Designing a minibinder against NimR

NimR is a bacterial transcriptional regulator of the helix-turn-helix type. The site in question is a mostly helical surface toward its C-terminal end, and the binder is a helical protein of 65 residues.

The target sequence: MARLAPTDAFNPDTMAQPVTGIASRLVRHDSGLHRHERGQLLFAHAGSIRLAMPGLISVLPPIRVAWIPPGAEHRVRIHGEVEYRSIYLDPARVSPPAAGPAILSMTPLLREVFERISLEPFDTDWSQGAPRNLLAVCMDELRAAKREPMLLPVPTDRRLAALDLEELPPELEALSRRAGASARTITRIFQRETGMSYQAWRQLWRLLHAVDLLACGRSVTSVAFDLGFASDSAFIAYFRQMTGETPGRYVHSER

The starting binder: MTEEEIREKLYEFFQKHKEDDGFFSNLYEYSKKLLKEAGWTDEEEMDEFFHQATHGYLRRHVGLE

Computed backbone of the complex, before any changes:
């Protein structure tokens, strides 16, 4: 079936059918930077996936799916345990659901459809019968899906090369010293390349990583500390402001 | 101090400090301080006030609106 061991070789561009799904249980995984001709729908049935593309990062809890356009360079990192799923679409035979990278809301219907497609045999005939109908529902739901602003633009200016996206971004003054550039210059770079002030950008970074850490089973106290909040209460208030839910409810609804 | 005056002070604090490190935690604590000075005692009511008063401009600040 489409279920792969973590060490199995897989090349989506060698597949004969217009749609190919895969499933794997991954622990502490790094795909490295790569690309393929097929567009990719990337999601987790359980756990959280970190996605990087040139100039962009995102985090995917199970209620989100990423669209990776044909030919787009990307890197997938998993720091915990994930029930990894992907669906690869041949752009010559299946119209892409979007031109550029996108993060989409996972409705209950789309989640079940994605799960089923990702587990179909590699030789499934998508041109007729139940598989044809399943694909049609999938594509309709994808085109109607709500776009989420969960793509964090990443500046590419060489003076910011020392910015480590795996750690809480430093205070502006500390970043200024590390980069060898004035605080004003850094603010200008962030505004130009991301459309955001550094502090607004830092807050979005904290939100994405809060979502990731909570999805990986970290405690509220641990997450609040790692993200530099003065208290659990401040973090809970922050998370509710940004997502509309408390961390406790968010984790429960993700299961 | 009236609820409207507290809302105005929170917005002024946001505008002045939104580019400072620790800004969100400081805004949250400032809200609790003002509400306690105005006689509020229920933590859930204070958190609800903070949410209603600030979520619109906080979400716009980070591009979620």
């Amino acid at each position: 079936m489409a279920r792969l061991a973590p060490t199995d070789a897989f090349n989506p561009d060698t597949m004969a059918q217009p749609v190919t799904g895969i499933a794997s249980r991954l622990v502490r995984h790094d795909s490295g930077l790569h690309r393929h001709e097929r567009g990719q729908l990337l999601f987790a049935h359980a756990g959280s996936i970190r996605l990087a593309m040139p100039g962009l990062i995102s985090v995917l809890p199970p209620i989100r799916v990423a669209w990776i356009p044909p030919g787009a360079e990307h890197r997938v990192r998993i720091h915990g345990e994930v029930e990894y799923r992907s669906i690869y679409l041949d752009p010559a035979r299946v119209s892409p659901p979007a031109a550029g990278p996108a993060i989409l809301s996972m409705t209950p219907l789309l989640r079940e459809v994605f799960e089923r497609i990702s587990l179909e045999p590699f030789d499934t005939d998508w041109s007729q019968g139940a598989p044809r109908n399943l694909l049609a529902v999938c594509m309709d739901e994808l085109r109607a899906a709500k776009r989420e602003p969960m793509l964090l633009p990443v500046p590419t200016d060489r003076r910011l090369a020392a910015l480590d996206l795996e750690e809480l971004p430093p205070e502006l003054e500390a970043l200024s010293r590390r980069a060898g550039a004035s605080a004003r210059t850094i603010t200008r770079i962030f505004q130009r390349e991301t459309g955001m002030s550094y502090q607004a950008w830092r807050q979005l970074w904290r939100l994405l990583h809060a979502v990731d850490l909570l999805a990986c089973g970290r405690s509220v106290t641990s997450v609040a500390f790692d993200l530099g909040f003065a208290s659990d209460s401040a973090f809970i208030a922050y998370f509710r402001q940004m997502t509309g839910e408390t961390p406790g409810r968010y984790v429960h609804s993700e299961r | 101090m009236t609820e409207e005056e507290i809302r105005e002070k929170l917005y002024e604090f946001f505008q002045k400090h939104k580019e400072d490190d620790g800004f969100f935690s400081n805004l949250y604590e400032y809200s609790k301080k003002l509400l306690k000075e105005a006689g509020w005692t229920d933590e859930e009511e204070m958190d609800e006030f903070f949410h209603q008063a600030t979520h619109g401009y906080l979400r716009r600040h980070v591009g979620l609106e």

Every structure and outcome here comes from computation, and none has been measured in an experiment. Residues numbered up to 65 belong to the binder, and higher numbers to the target.

At the start, the binder's second and third helices lie against the target stretch from Ser233 to Met242, while the loop before the second helix reaches Glu171, Ser197 and Gln199. Each step edits the running best and is compared with it.

Would I regret ordering valine in place of Phe24? Probably, since predicted binding gets worse. Phe24, in the second helix, rests against the target's Ala237, Tyr238 and Gln241. The much shorter valine may leave that space underfilled, and the variant finds no convincing binding pose.

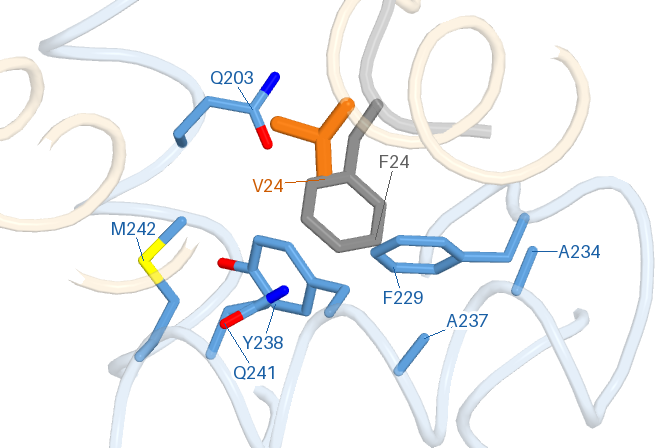
Valine in place of Phe24 near the target's Ala237, Tyr238 and Gln241, with the old side chain gray, the new one orange and the target's residues blue. Dashes in these pictures mark polar contacts in a single prediction; the description keeps to bonds found in a majority of the models.

With threonine in place of Phe24, tryptophan in place of Tyr28 and methionine in place of Phe50, does predicted binding drop? No, it holds about steady. Thr24 touches the target's Gln203 and Tyr238, Trp28 covers Ser233, Ala234 and Ala237 as tyrosine did, and Met50 has no lasting contact. The contacts don't explain why these losses are tolerated, but a small residue at 24 evidently can work in some company. The edits are set aside.

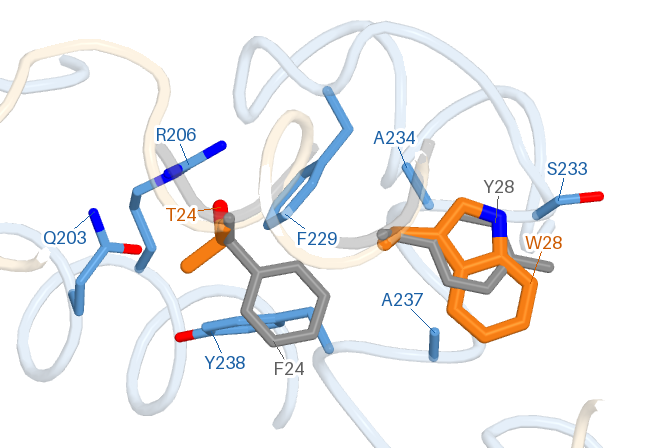
Threonine in place of Phe24 and tryptophan in place of Tyr28, with the target's Gln203, Ser233, Ala234, Ala237 and Tyr238.

Do leucine in place of Phe24 and tyrosine in place of Arg59 reduce affinity? Yes, predicted affinity falls. The edits remove both the ring at 24 and the third-helix arginine that hydrogen bonds to the backbone of the target's Met242. No reliable pose emerges, and either edit could be responsible.

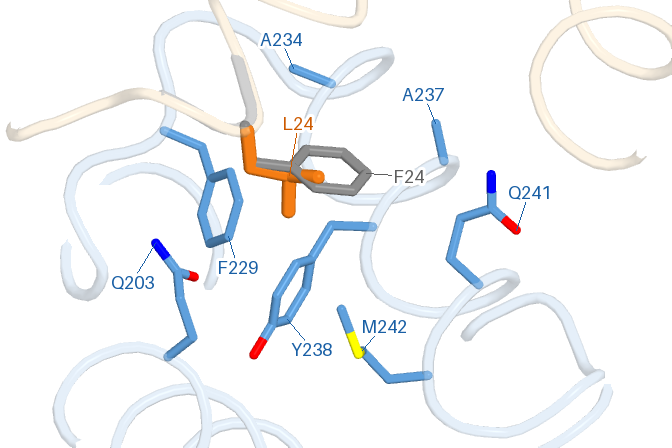
Leucine in place of Phe24, laid onto the earlier design's pose near the target's Ala237, Tyr238 and Gln241.

What happens with asparagine in place of Asp21 and lysine in place of Glu48? Predicted binding decreases. Asp21, in the loop, hydrogen bonds to the target's Gln199 but sits near the like-charged Glu171, a repulsion asparagine should relieve. Glu48, in the third helix, forms a salt bridge with the target's Arg240, which lysine would repel. That may be the larger effect, though the variant's placement is too uncertain to tell.

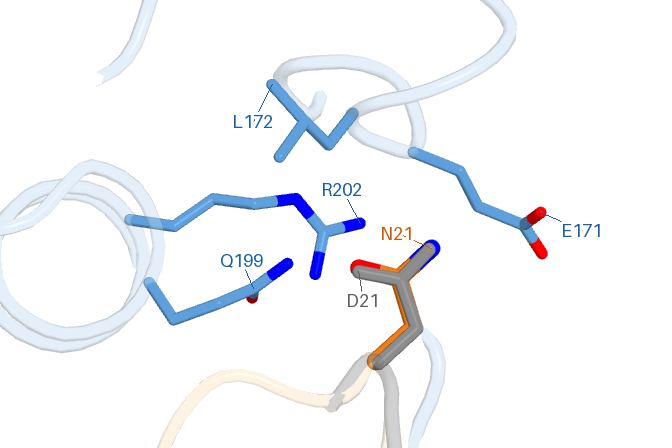
Asparagine in place of Asp21, laid onto the earlier design's pose near the target's Glu171, Leu172 and Gln199.

Would I regret glutamate in place of Asp20, valine in place of His51 and arginine in place of His55? No, predicted binding improves. Position 20 only grazes the target's Gln199 either way. Val51 gives up histidine's contact with Gln241, hydrogen bond included, but stays against Arg240. Where His55 hardly reached Gln241, the longer Arg55 hydrogen bonds to the backbone of Arg240 and Gln241. Carbonyls near the end of a helix are good partners for arginine, which may explain the gain, though no edit is tested alone. All three enter the running best.

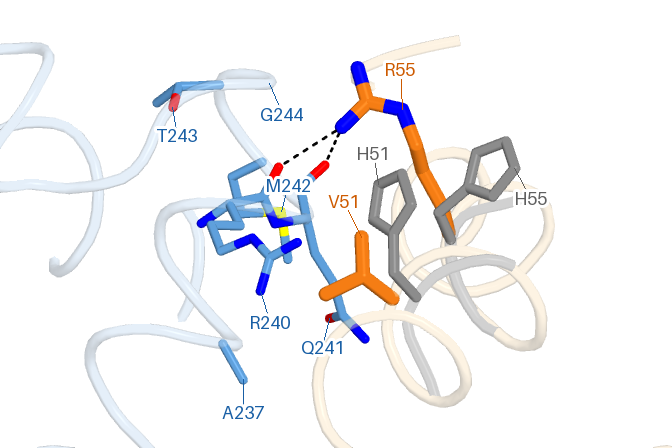
Valine in place of His51 and arginine in place of His55, with the target's Arg240, Gln241 and Met242.

With serine in place of Glu20, does predicted binding drop? No, it stays about level. Both side chains merely brush the target's Gln199, so there seems little to lose or gain. Glu20 stays.

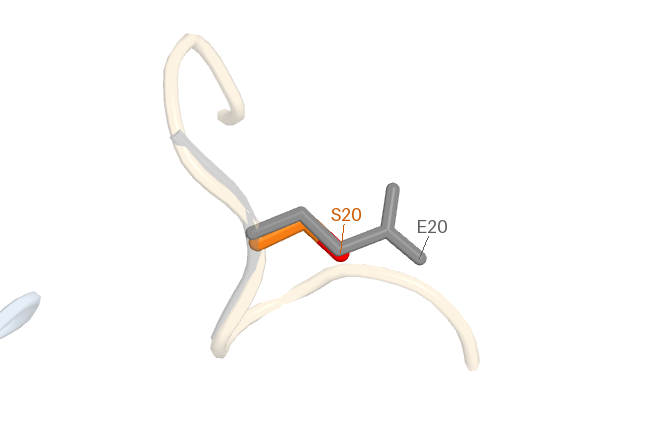
Serine in place of Glu20, with no target residue close enough to be drawn.

Do tyrosine in place of Phe24 and phenylalanine in place of His61 reduce affinity? No, predicted affinity rises sharply. Tyr24 keeps a ring against the target's Tyr238 and Gln241, now touches Phe229, and adds hydrogen bonds to Gln241 and the Tyr238 backbone. Its hydroxyl seems to find polar partners that phenylalanine cannot use. Phe61, late in the third helix, extends histidine's contact with Ala200 to Gln199. The binder's Asp21 also gains contact with Leu172 and a hydrogen bond to the Glu173 backbone. The credit can't be divided, and both edits are carried forward.

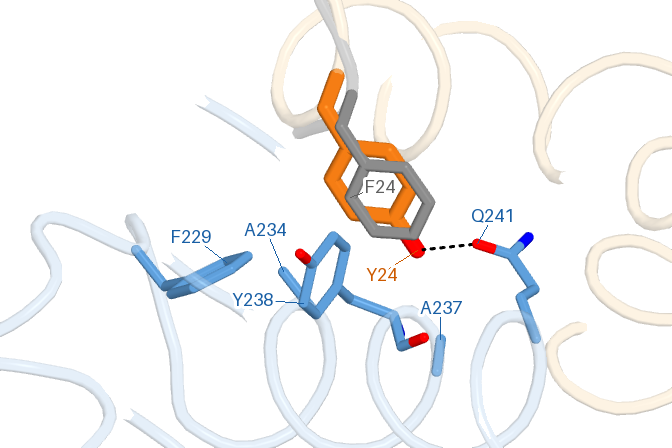
Tyrosine in place of Phe24, with the target's Phe229, Tyr238 and Gln241.

Suppose we introduce isoleucine in place of Glu19, aspartate in place of Glu48 and isoleucine in place of Phe61: what happens? Predicted binding falls steeply, leaving no dependable pose. Ile19 cannot make the loop glutamate's hydrogen bond to the target's Ser197, Asp48 has less reach toward Arg240, and Ile61 lacks the flat ring that lay on Gln199 and Ala200. Any of these could contribute.

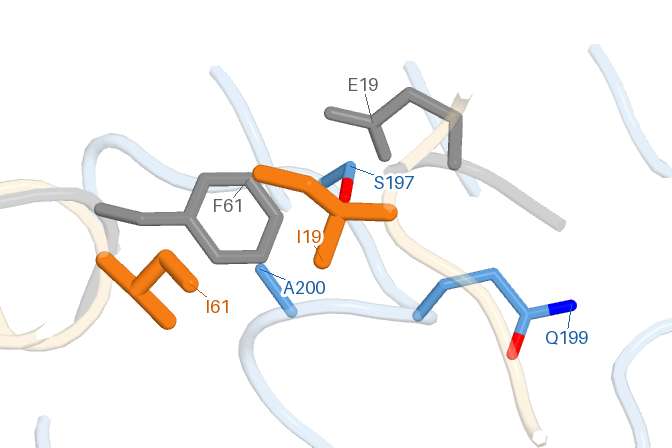
Isoleucine in place of both Glu19 and Phe61, near the target's Ser197, Gln199 and Ala200.

Would I regret lysine in place of both Asp47 and Glu48? Probably, as predicted binding gets much worse. Asp47 only skims the target's Ser233 and Arg240, while Glu48 makes the salt bridge. No credible pose is found, plausibly because the edits turn an acidic patch positive right beside that arginine.

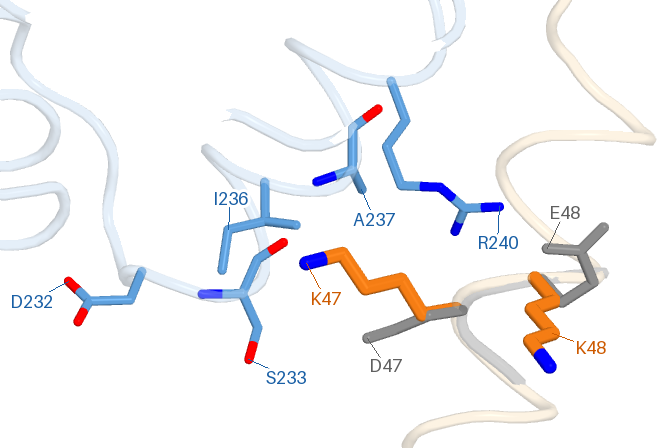
Lysine in place of Asp47 and Glu48, laid onto the earlier design's pose near the target's Ser233 and Arg240.

With tyrosine in place of Phe61, does predicted binding drop? Yes, it does. Tyr61 keeps the target's Ala200 and gains a hydrogen bond to Ser197, but loses the packing against Gln199. The trade appears to be a poor one, perhaps because a hydroxyl must shed water to make such a bond.

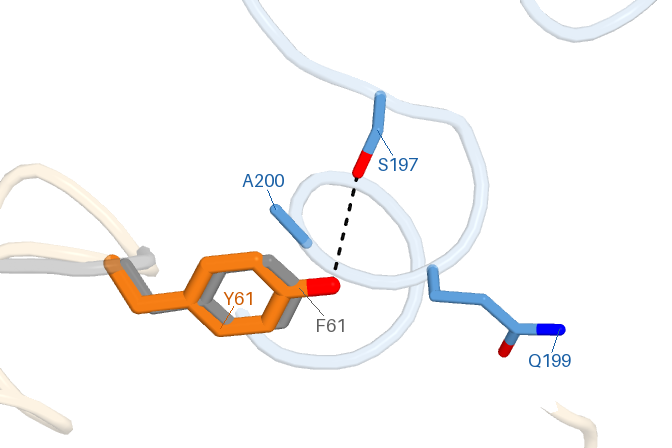
Tyrosine in place of Phe61, with the target's Ser197, Gln199 and Ala200.

Do lysine in place of Phe23 and glutamine in place of Asp47 reduce affinity? Yes, predicted affinity plunges, and the binder has no clear placement. Phe23, in the second helix, lies against the target's Gln199 and Gln203, and a flexible, charged lysine is probably a poor substitute for its ring. Gln47 also removes a negative charge near Arg240, so the cause remains open.

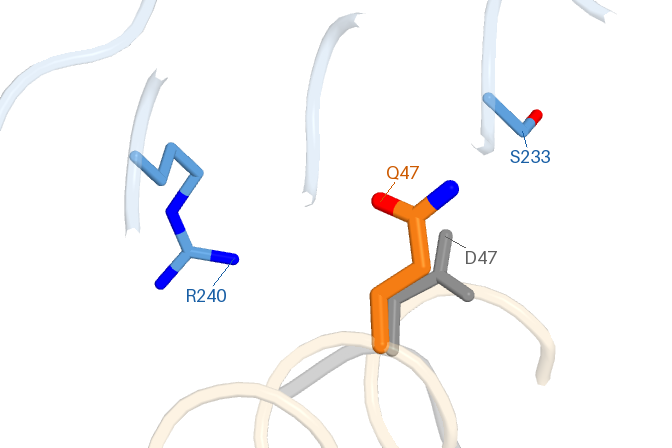
Glutamine in place of Asp47, laid onto the earlier design's pose near the target's Ser233 and Arg240.

What happens with alanine in place of Glu20? Predicted binding stays put. Alanine, like glutamate and serine, scarcely meets the target's Gln199, suggesting that this side chain matters little. The running best is unchanged.

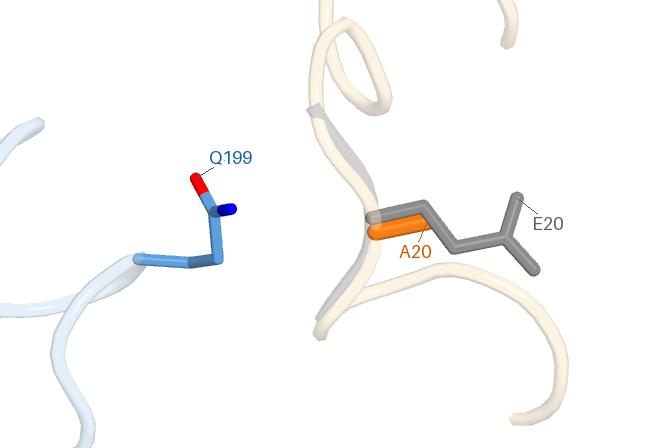
Alanine in place of Glu20, near the target's Gln199.

Would I regret tyrosine in place of Phe23 and tryptophan in place of Glu48? Not really, as predicted binding is about the same. Tyr23 preserves the ring against the target's Gln199 and Gln203. Trp48 trades the salt bridge for packing on Arg240, and the binder's Tyr24 loses its hydrogen bond to Gln241. Aromatic rings can lie favorably against arginine, which may be why the salt bridge is dispensable here. Neither edit is kept.

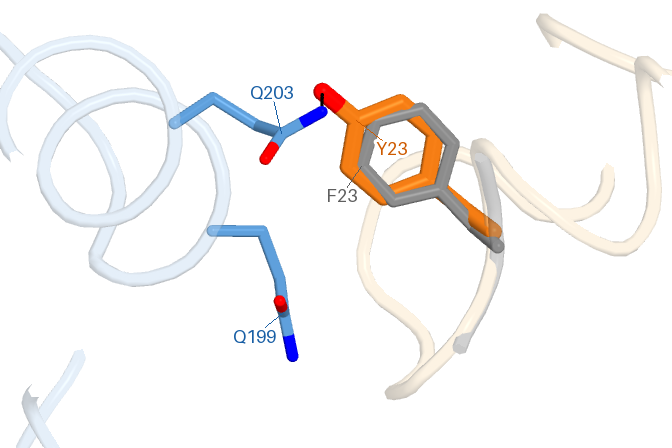
Tyrosine in place of Phe23, with the target's Gln199 and Gln203.

With aspartate in place of Ser25, does predicted binding drop? No, it climbs. In the running best, this second-helix serine makes only glancing contact with the target's Ala230. Asp25 sits against that loop residue and hydrogen bonds to its backbone. A carboxylate is a strong acceptor for an exposed backbone NH, a likely reason for the gain. Asp25 joins the running best.

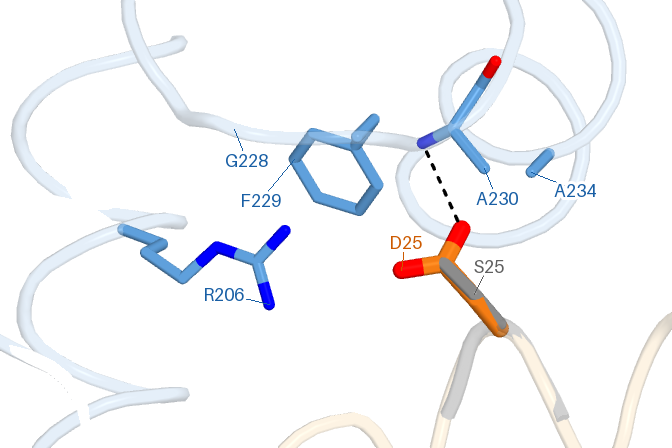
Aspartate in place of Ser25, with the target's Arg206, Phe229 and Ala230.

Do tyrosine in place of Lys18 and arginine in place of Tyr28 reduce affinity? Yes, predicted affinity drops a long way, and no trustworthy pose remains. Lys18, in the loop, hardly touches the target's Gln199, whereas Tyr28 covers Ser233, Ala234 and Ala237. Those small residues form a shallow surface that probably suits a broad ring better than a charged chain, although the edit at 18 can't be ruled out.

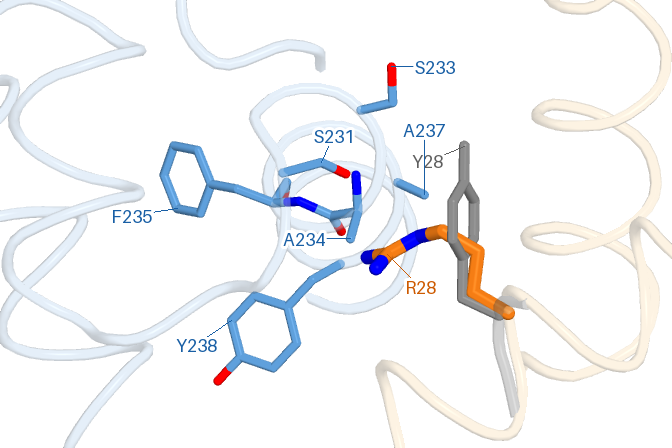
Arginine in place of Tyr28, laid onto the earlier design's pose near the target's Ser233, Ala234 and Ala237.

Suppose we introduce valine in place of Glu48 and lysine in place of Leu64: what happens? Predicted binding decreases greatly, with no well-defined complex. Valine offers the target's Arg240 neither a charge nor a broad face. Leu64, in the binder's tail, nestles against Pro149 and Met242, a nonpolar spot that would seem to suit lysine poorly. Either change, or both, could be at fault.

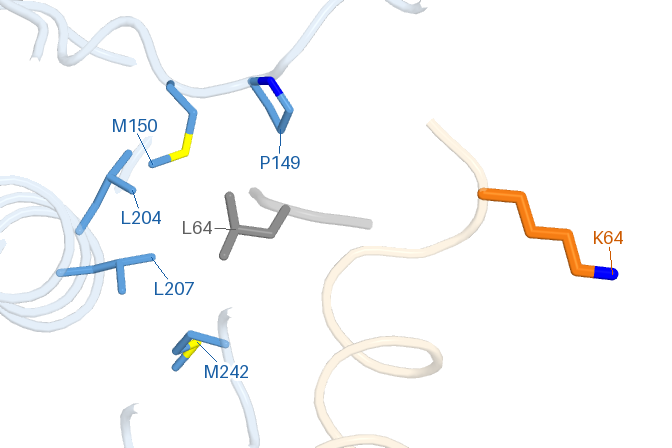
Lysine in place of Leu64, laid onto the earlier design's pose near the target's Pro149, Leu207 and Met242.

Would I regret isoleucine in place of Leu58? Not really, since predicted binding hardly moves. In the third helix, Ile58 packs against the target's Gln241 and Met242, which leucine only grazed. However, the binder's Tyr24 loses Phe229, and its Phe50 and Arg59 lose Gln241, so the changes may cancel. Leu58 stays.

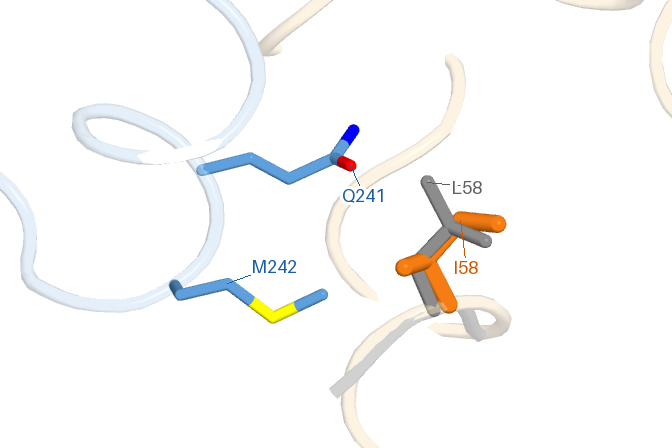
Isoleucine in place of Leu58, with the target's Gln241 and Met242.

With tyrosine in place of Phe50 and phenylalanine in place of Leu58, does predicted binding drop? No, it holds roughly steady. Phe58 reaches the target's Tyr238, Gln241 and Met242, while Tyr50 keeps Ala237 but lets go of Gln241. The binder's Phe23, Tyr24 and Arg59 also give up some packing, so extra bulk seems just to redistribute contact. Neither edit is kept.

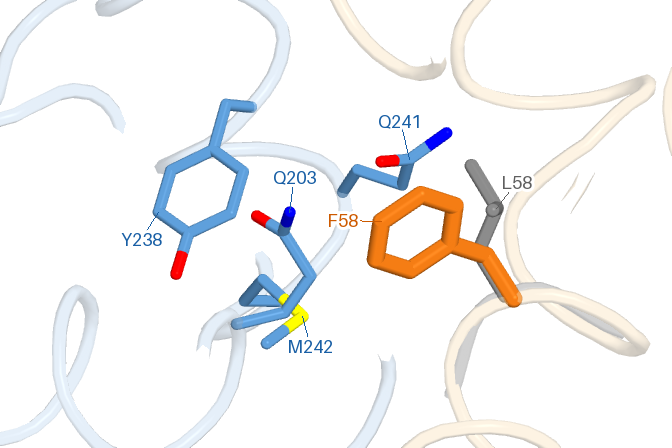
Phenylalanine in place of Leu58, with the target's Tyr238, Gln241 and Met242.

The best design overall carries Glu20, Tyr24, Asp25, Val51, Arg55 and Phe61. It is predicted to bind far better than the starting design, with a confidently modelled interface.

Its sequence: MTEEEIREKLYEFFQKHKEEDGFYDNLYEYSKKLLKEAGWTDEEEMDEFFVQATRGYLRRFVGLE

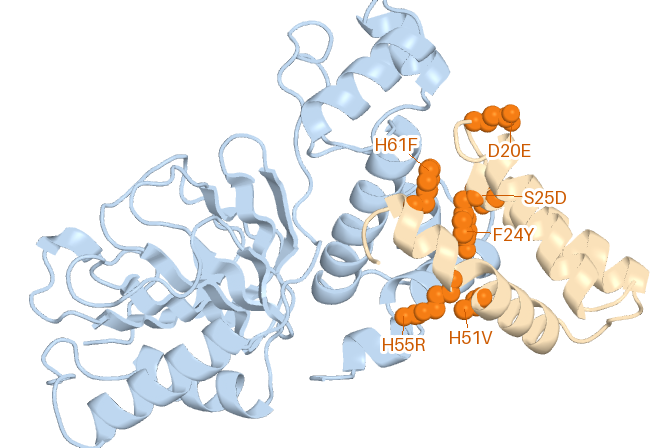
The whole final complex, with the target pale blue, the binder pale orange and the side chains that differ from the start as orange spheres.

So what does NimR want from a binder? The predictions favor aromatic rings across its helical face: tyrosine at binder position 24 against Tyr238 and Gln241, a ring at 23 against Gln199 and Gln203, a broad ring at 28 over Ala234 and Ala237, and phenylalanine at 61 against Gln199 and Ala200. They also favor hydrogen bonds to the target's backbone, from aspartate at 25 and arginines at 55 and 59, along with glutamate or perhaps tryptophan at 48 facing Arg240 and a nonpolar residue at 64. Positions 20 and 58 look tolerant of the residues tried.

Single edits support aspartate at 25 and argue against valine at 24 and tyrosine at 61. The other cautions are less certain because they come from combined edits, but the predictions favor keeping lysine away from the target's Arg240 and keeping charged side chains out of binder positions 23, 28 and 64.